Q: What is the target?

A: It is a protein-tyrosine-phosphatase from Schistosoma haematobium, or possibly one domain of it.

Q: The target sequence is: MDEIIPGLWLGPMPFAENISVLKRNGIMSILTLDILPLDCNVFKGFNMKFLYLRDEPSQDLLEILEDALSFIDESIKNNSNILVHCAMGVSRSASVVIAYLMRRNHLSYEEAYNIVSTKRSIL

The starting 67-residue minibinder is: QPSRETKFSLAELRRLRDGFRFMARDLREAIRAAPDPESPQAEEDRFDLRSSEYNLGQAERAIERKQ

The two are predicted to dock like this:
């Protein structure tokens, strides 16, 4: 789980044992881009949004990105750190954060890509 | 859904189009250079390429509707 910018985290699907880590990092919002939502009984007290992502190349990402960006922006404006987790492959899972940075910071695709790749891919 | 497209400005749509075009180009090169075209990584790259090409088309159509 990586903090891409202050308050915006990108990582894998969380489980119940991850709740203490999420709270320790001030994460109170979770955006799920997957075929199934998180269990609301396990993640009680989190501000959760589920966006259905088909596991198909013909999934319209523009549709999903608009709702995803709105939720991210609302969470950050409300001083809630947010975890974004996606079922998409590495290239597609970063697209949500890249699109958010492009809108929020008026960046080109390459500029936003460089920010995300620096935080995720220092291997 | 037509109402959702009004939230992206023309400038944002052009940046997204360029992004999908960039990803498709990089994925074509990765697929071409793959040492094993039957590997799980090569299959993922082909999936991602088709996704990038589809969404490039969606961005192009959205740009046309706003012009």
């Amino acid at each position: 789980m990586d903090e891409i910018i202050p308050g915006l985290w990108l990582g894998p699907m969380p489980f119940a044992e991850n709740i203490s880590v999420l709270k320790r990092n001030g994460i109170m919002s979770i955006l799920t881009l997957d075929i199934l939502p998180l269990d609301c009984n396990v993640f009680k007290g989190f501000n959760m949004k589920f966006l259905y992502l088909r596991d198909e190349p013909s999934q319209d990402l523009l549709e999903i990105l608009e709702d995803a960006l709105s939720f991210i922006d609302e969470s950050i404006k409300n001083n809630s750190n947010i975890l974004v987790h996606c079922a998409m492959g590495v290239s597609r899972s970063a697209s949500v954060v890249i699109a958010y940075l492009m809108r929020r910071n008026h960046l080109s695709y390459e500029e936003a890509y460089n920010i995300v790749s620096t935080k995720r891919s220092i291997l | 859904q037509p109402s959702r497209e009004t939230k992206f400005s023309l400038a944002e749509l052009r940046r997204l189009r360029d992004g999908f075009r960039f990803m498709a180009r990089d994925l074509r090169e990765a697929i071409r250079a793959a040492p094993d075209p039957e590997s799980p990584q090569a299959e993922e790259d082909r999936f991602d390429l088709r996704s990038s090409e589809y969404n490039l088309g969606q961005a192009e159509r959205a740009i046309e509707r706003k012009q």

Where do they meet?

A: The site includes the target's acidic loop from Asp55 to Asp60, the helical stretch after it, and the surface around Arg103 and Tyr109. Nothing is measured in a lab: structures and outcomes alike are computed.

Q: Suppose Q58Y is present. Does the design become a poorer binder?

A: Yes, a far poorer one is predicted. Gln58, on binder helix 2, hydrogen-bonds to target Asp60. The tyrosine variant cannot be placed reliably, so losing that bond is only a possible cause. The start remains the running best.

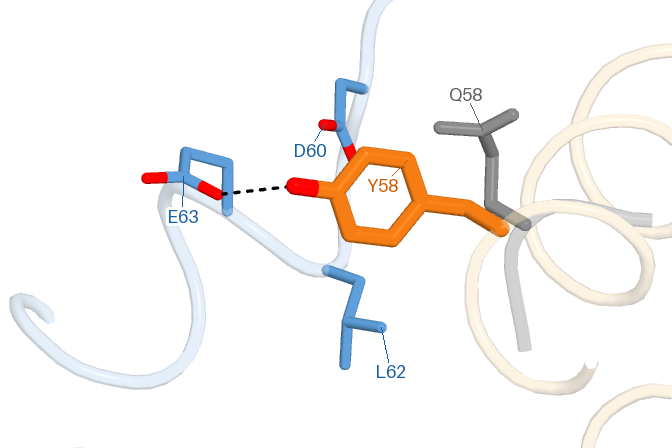
Q58Y near target Asp60, Leu62 and Glu63, with the old side chain gray, the new one orange and target residues blue. Dashes in these pictures mark polar contacts in a single prediction; only those that persist from model to model count as bonds in the text.

Q: Is E44Q worth pursuing?

A: Not for binding, which is predicted to be about unchanged. Glu44 on helix 2 grazes target Gly89 and Val90, while glutamine hydrogen-bonds to the target's Met88 backbone. Binder Lys7 loses its backbone hydrogen bond to target Glu66, perhaps offsetting that. Glu44 stays.

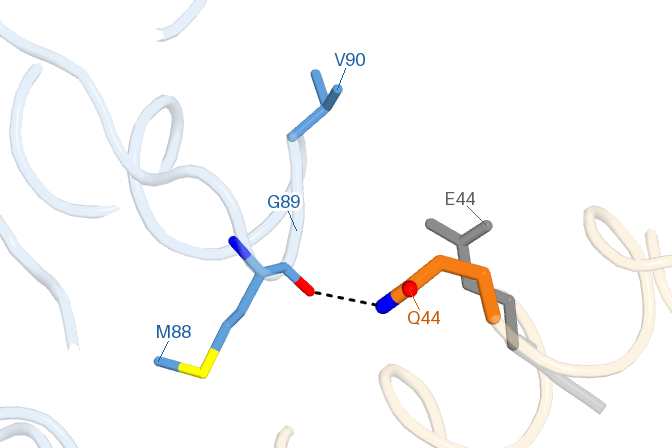
E44Q beside target Met88, Gly89 and Val90.

Q: Does R4H make the binder weaker?

A: Not weaker, just about equivalent, as modelled. In the binder's opening loop, Arg4 skims target Glu63 and Glu66. Histidine hydrogen-bonds to target Asp60 and rests against it, Leu62 and Glu63, but the binder's Lys7 bond is again lost. Arg4 stays.

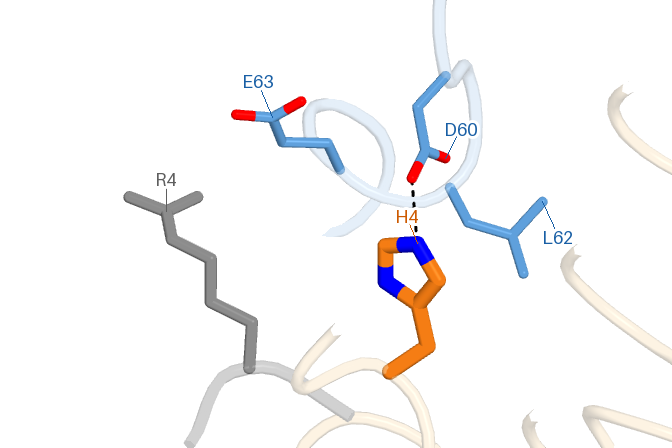
R4H near target Asp60, Leu62 and Glu63, with the old binder laid onto the new pose.

Q: Summarise the consequence of R4T with L16M.

A: Reduced predicted binding, so neither is kept. Arg4 is peripheral, while Leu16 on helix 1 lightly touches the target's hydrophobic Leu62, Leu65, Ala99 and Met102. The variant has no dependable modelled placement, and neither substitution can be singled out.

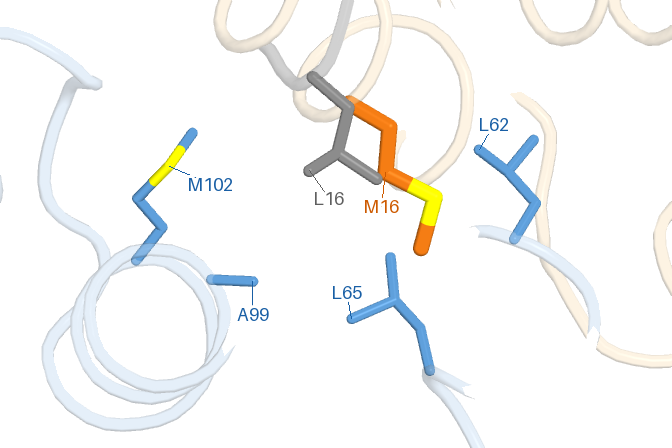
L16M among target Leu62, Leu65, Ala99 and Met102.

Q: Does M23K tend to improve or spoil binding?

A: It is predicted to improve it. Met23 on helix 1 lies against target Tyr109, whereas lysine hydrogen-bonds to target Ser95, suggesting that a long side chain with a polar tip suits this spot. This variant becomes the running best.

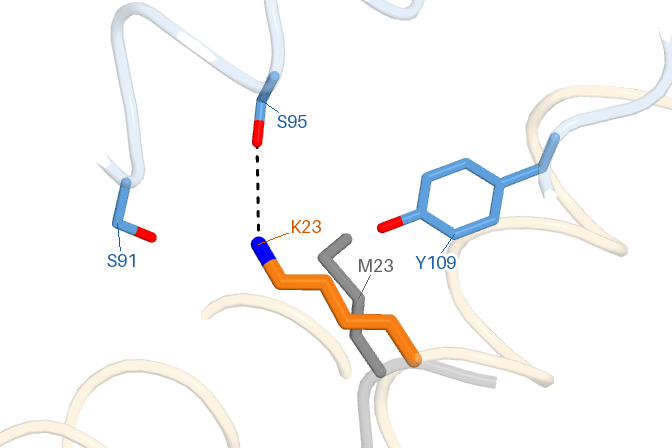
M23K with target Ser91, Ser95 and Tyr109.

Q: What happens to affinity when F8A is introduced?

A: Predicted affinity falls. Phe8, in the opening loop, covers target Leu65, Glu66, Leu69 and Arg103. Alanine keeps no lasting contact, probably because it is too short to reach this partly hydrophobic patch. The substitution is dropped.

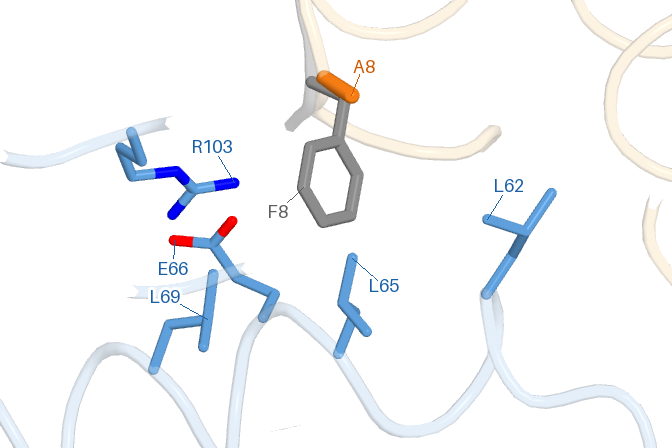
F8A facing target Leu62, Leu65, Glu66, Leu69 and Arg103.

Q: Suppose F22R and N55D are both present. Is the binder poorer?

A: Yes, far poorer in the prediction, and both are discarded. Phe22 on helix 1 leans on target Tyr109 and Glu110. Asn55 on helix 2 hydrogen-bonds to the target backbone at Gln59 and Leu61. No trustworthy pose emerges for the variant. Losing aromatic packing could hurt, as could placing a negative charge beside an acidic loop.

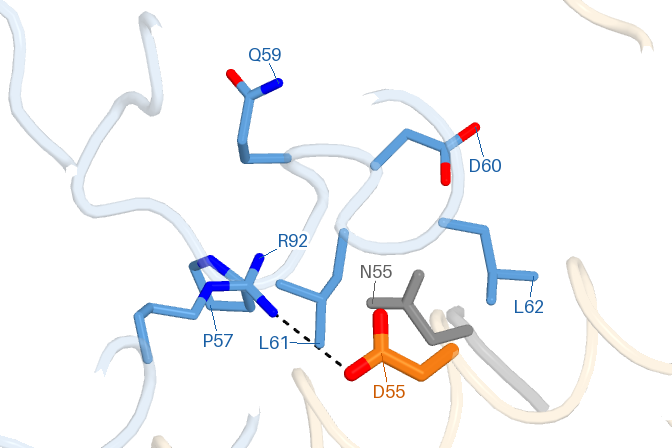
N55D amid target Pro57, Gln59, Asp60, Leu61, Leu62 and Arg92.

Q: Is the D48V variant worth pursuing?

A: Not for binding; the prediction hardly moves. Asp48 on helix 2 hydrogen-bonds to target Ser91, which valine only brushes, so that bond seems dispensable. The running best keeps Asp48.

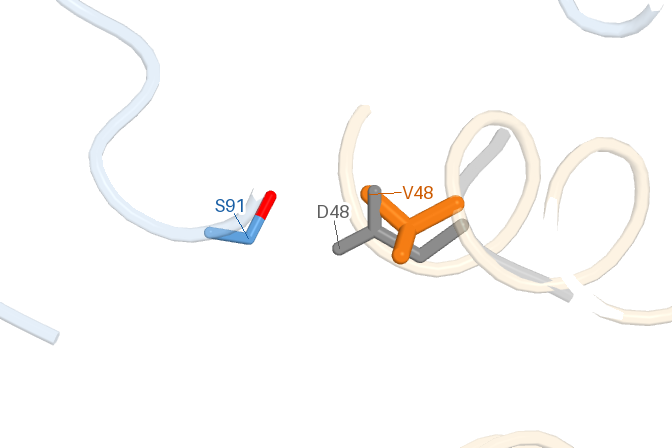
D48V beside target Ser91.

Q: Does S51V with Y54R weaken the binder?

A: Yes, weaker binding is expected. On helix 2, Ser51 touches target Pro57, and Tyr54 lies along target Ser58, Gln59 and Asp60. Valine holds no stable contact, while arginine moves to target Glu56 and Pro57 and forms a salt bridge with Asp55. Binder Phe47 and Arg50 also let go of target Pro57. The salt bridge apparently cannot repay the lost packing, and neither substitution is kept.

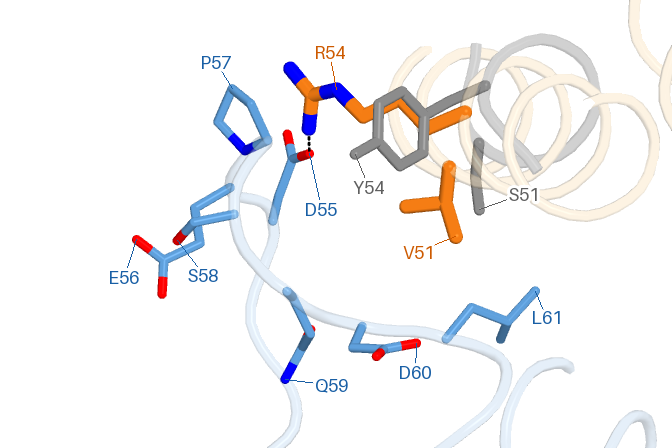
S51V and Y54R along the target stretch from Asp55 to Leu61.

Q: Summarise what A59V does to binding.

A: Essentially unaltered binding is predicted. Either side chain at this helix 2 position only grazes target Leu62. Binder Phe8 and Leu13 gain contact with that leucine, to no evident benefit. Ala59 stays.

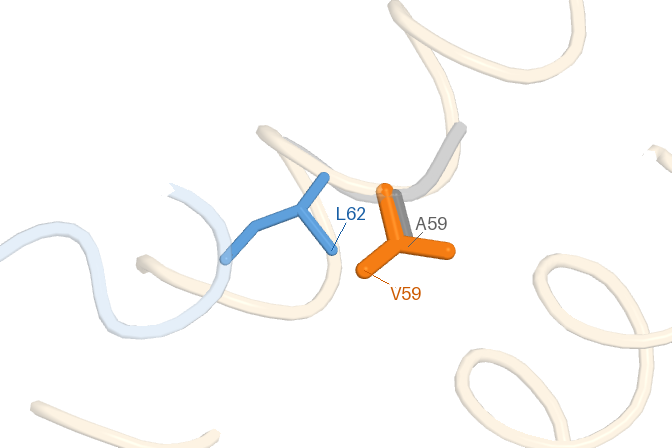
A59V near target Leu62.

Q: Do F22W and Y54F together improve or spoil binding?

A: They improve predicted binding, and both enter the running best. Trp22 keeps the contacts with target Tyr109 and Glu110, and its larger ring also reaches Tyr113. Phe54 covers target Ser58 to Asp60 as tyrosine does, so that packing needs no hydroxyl. The added aromatic contact may help, but the two effects are not separated.

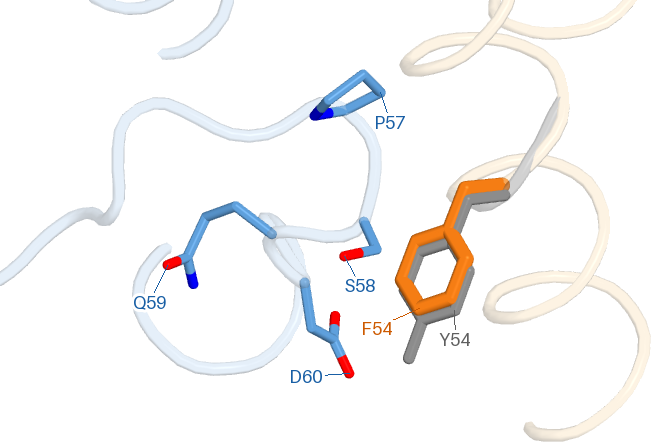
Y54F against target Pro57, Ser58, Gln59 and Asp60.

Q: What happens to affinity with Q58L?

A: Computed affinity falls, so Gln58 stays. Leucine still touches target Asp60 but cannot hydrogen-bond to it. Together with Q58Y, this suggests that the carboxylate favors a donor of glutamine's size and shape.

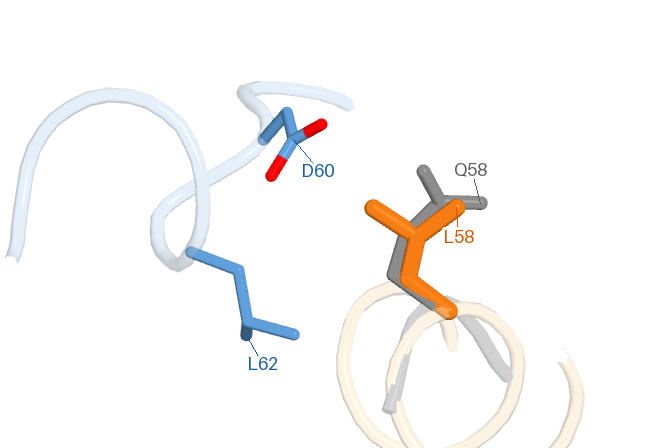
Q58L beside target Asp60 and Leu62.

Q: Suppose F54R and N55G are present. Does binding suffer?

A: No, it is modelled as about as good as before. Glycine gives up Asn55's hydrogen bonds to the target backbone. The binder's new arginine leaves target Ser58 to Asp60, settles against Glu56 and Pro57, and bonds to the backbone of the target's own Arg54 and Glu56. One backbone grip may replace another. Neither substitution is adopted.

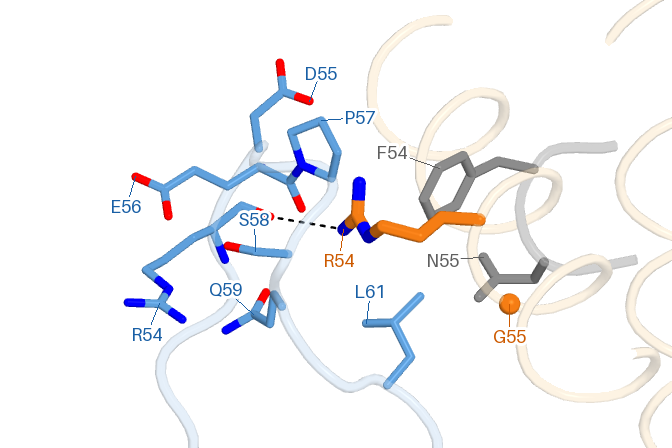
F54R and N55G with target Arg54 through Gln59, and Leu61.

Q: Is F47Y worth pursuing?

A: Not for predicted binding, which stays about level. Phe47 on helix 2 sits against target Asp55, Glu56, Pro57 and Arg92. Tyrosine adds hydrogen bonds to Asp55 and Glu56 but loses Arg92. The new bonds may merely replace bonds to water. Phe47 stays.

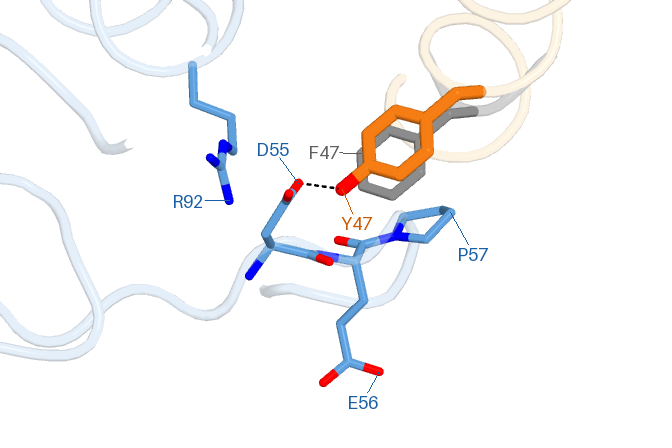
F47Y with target Asp55, Glu56, Pro57 and Arg92.

Q: Does F54L make a weaker binder?

A: Yes, a weaker one by prediction. Leucine scarcely reaches target Pro57 and Ser58, where the ring spans Ser58 to Asp60, and binder Asn55 loses its bonds to the target backbone. The ring may help hold its neighbor in place. Phe54 is retained.

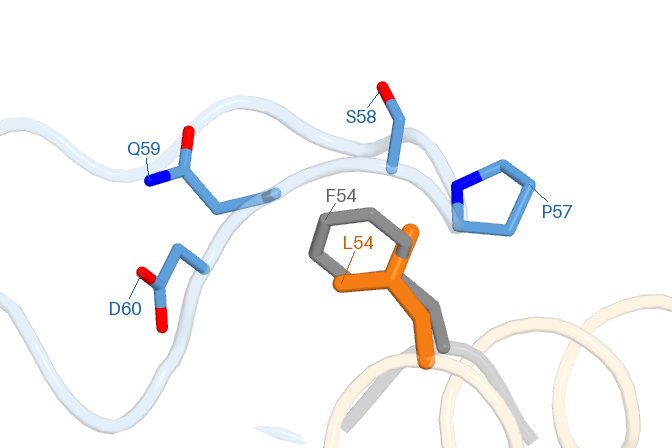
F54L beside target Pro57, Ser58, Gln59 and Asp60.

Q: Summarise the binding consequence of K23R.

A: Enhanced predicted binding. In the running best, Lys23 now rests on target Tyr109. Arginine lies against target Tyr113 and hydrogen-bonds to it, plausibly because its flat guanidinium group suits both roles. Arg23 is carried forward.

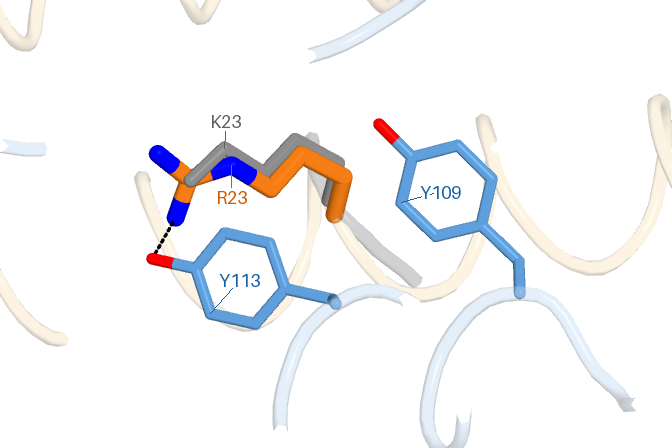
K23R with target Tyr109 and Tyr113.

Q: Does F8L with E43A tend to improve or spoil binding?

A: It is expected to improve it, and both are kept. Leu8 retains target Leu65 and Glu66 and trades Arg103 for Leu62, preserving hydrophobic contact that alanine lacks. Position 43 on helix 2 has no persistent target contact before or after, though removing a negative charge might suit an acidic site.

Binder Lys7 gains a salt bridge with target Asp67, and binder Arg15 bonds to the target's Met102 backbone, although binder Glu12 nears the like-charged target Glu66. Neither substitution can take sole credit.

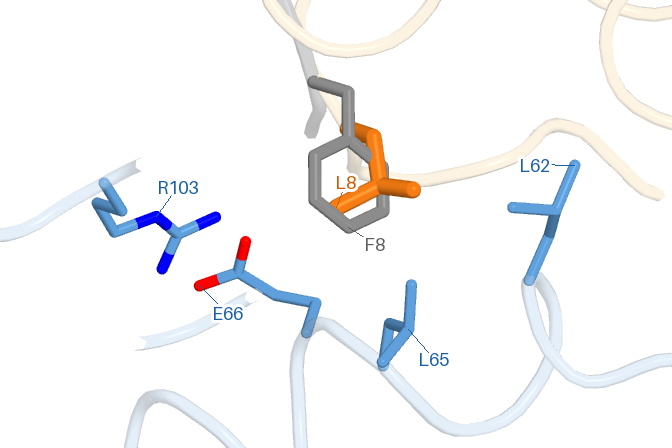
F8L facing target Leu62, Leu65, Glu66 and Arg103.

Q: Which design is best overall?

A: The one carrying F8L, F22W, M23R, E43A and Y54F. It is predicted to bind far better than the start, with a confidently modelled interface.

Its sequence is: QPSRETKLSLAELRRLRDGFRWRARDLREAIRAAPDPESPQAAEDRFDLRSSEFNLGQAERAIERKQ

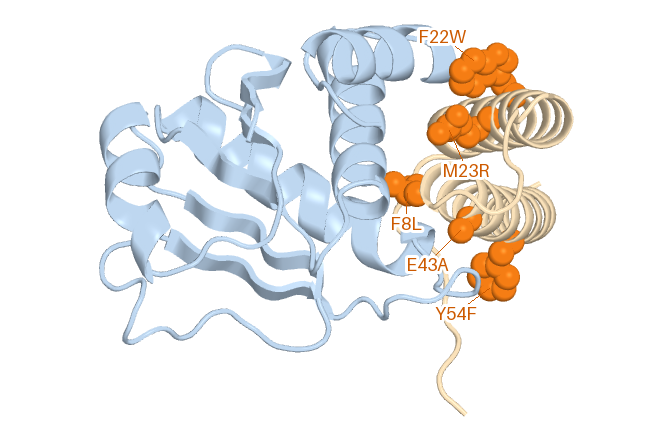
The final complex, with the target pale blue, the binder pale orange and side chains that differ from the start as orange spheres.

Q: What does this target want from a binder?

A: The predictions favor substantial hydrophobic side chains, binder Leu8 and Leu16, around target Leu65, flanked by salt bridges from binder Lys7 and Glu12. Against target Tyr109 and Tyr113, they favor a large aromatic at binder position 22 and a long hydrogen-bond donor at 23, where arginine does best of those tried. Along the acidic loop, they favor binder rings at 47 and 54, with Asn55 bonding to the target backbone and Gln58 to target Asp60.

They disfavor alanine at binder position 8, leucine at 54, and leucine or tyrosine at 58, as well as the pairs R4T with L16M, F22R with N55D, and S51V with Y54R. Extra hydrogen bonds from positions 4, 44 or 47 bring no clear predicted gain.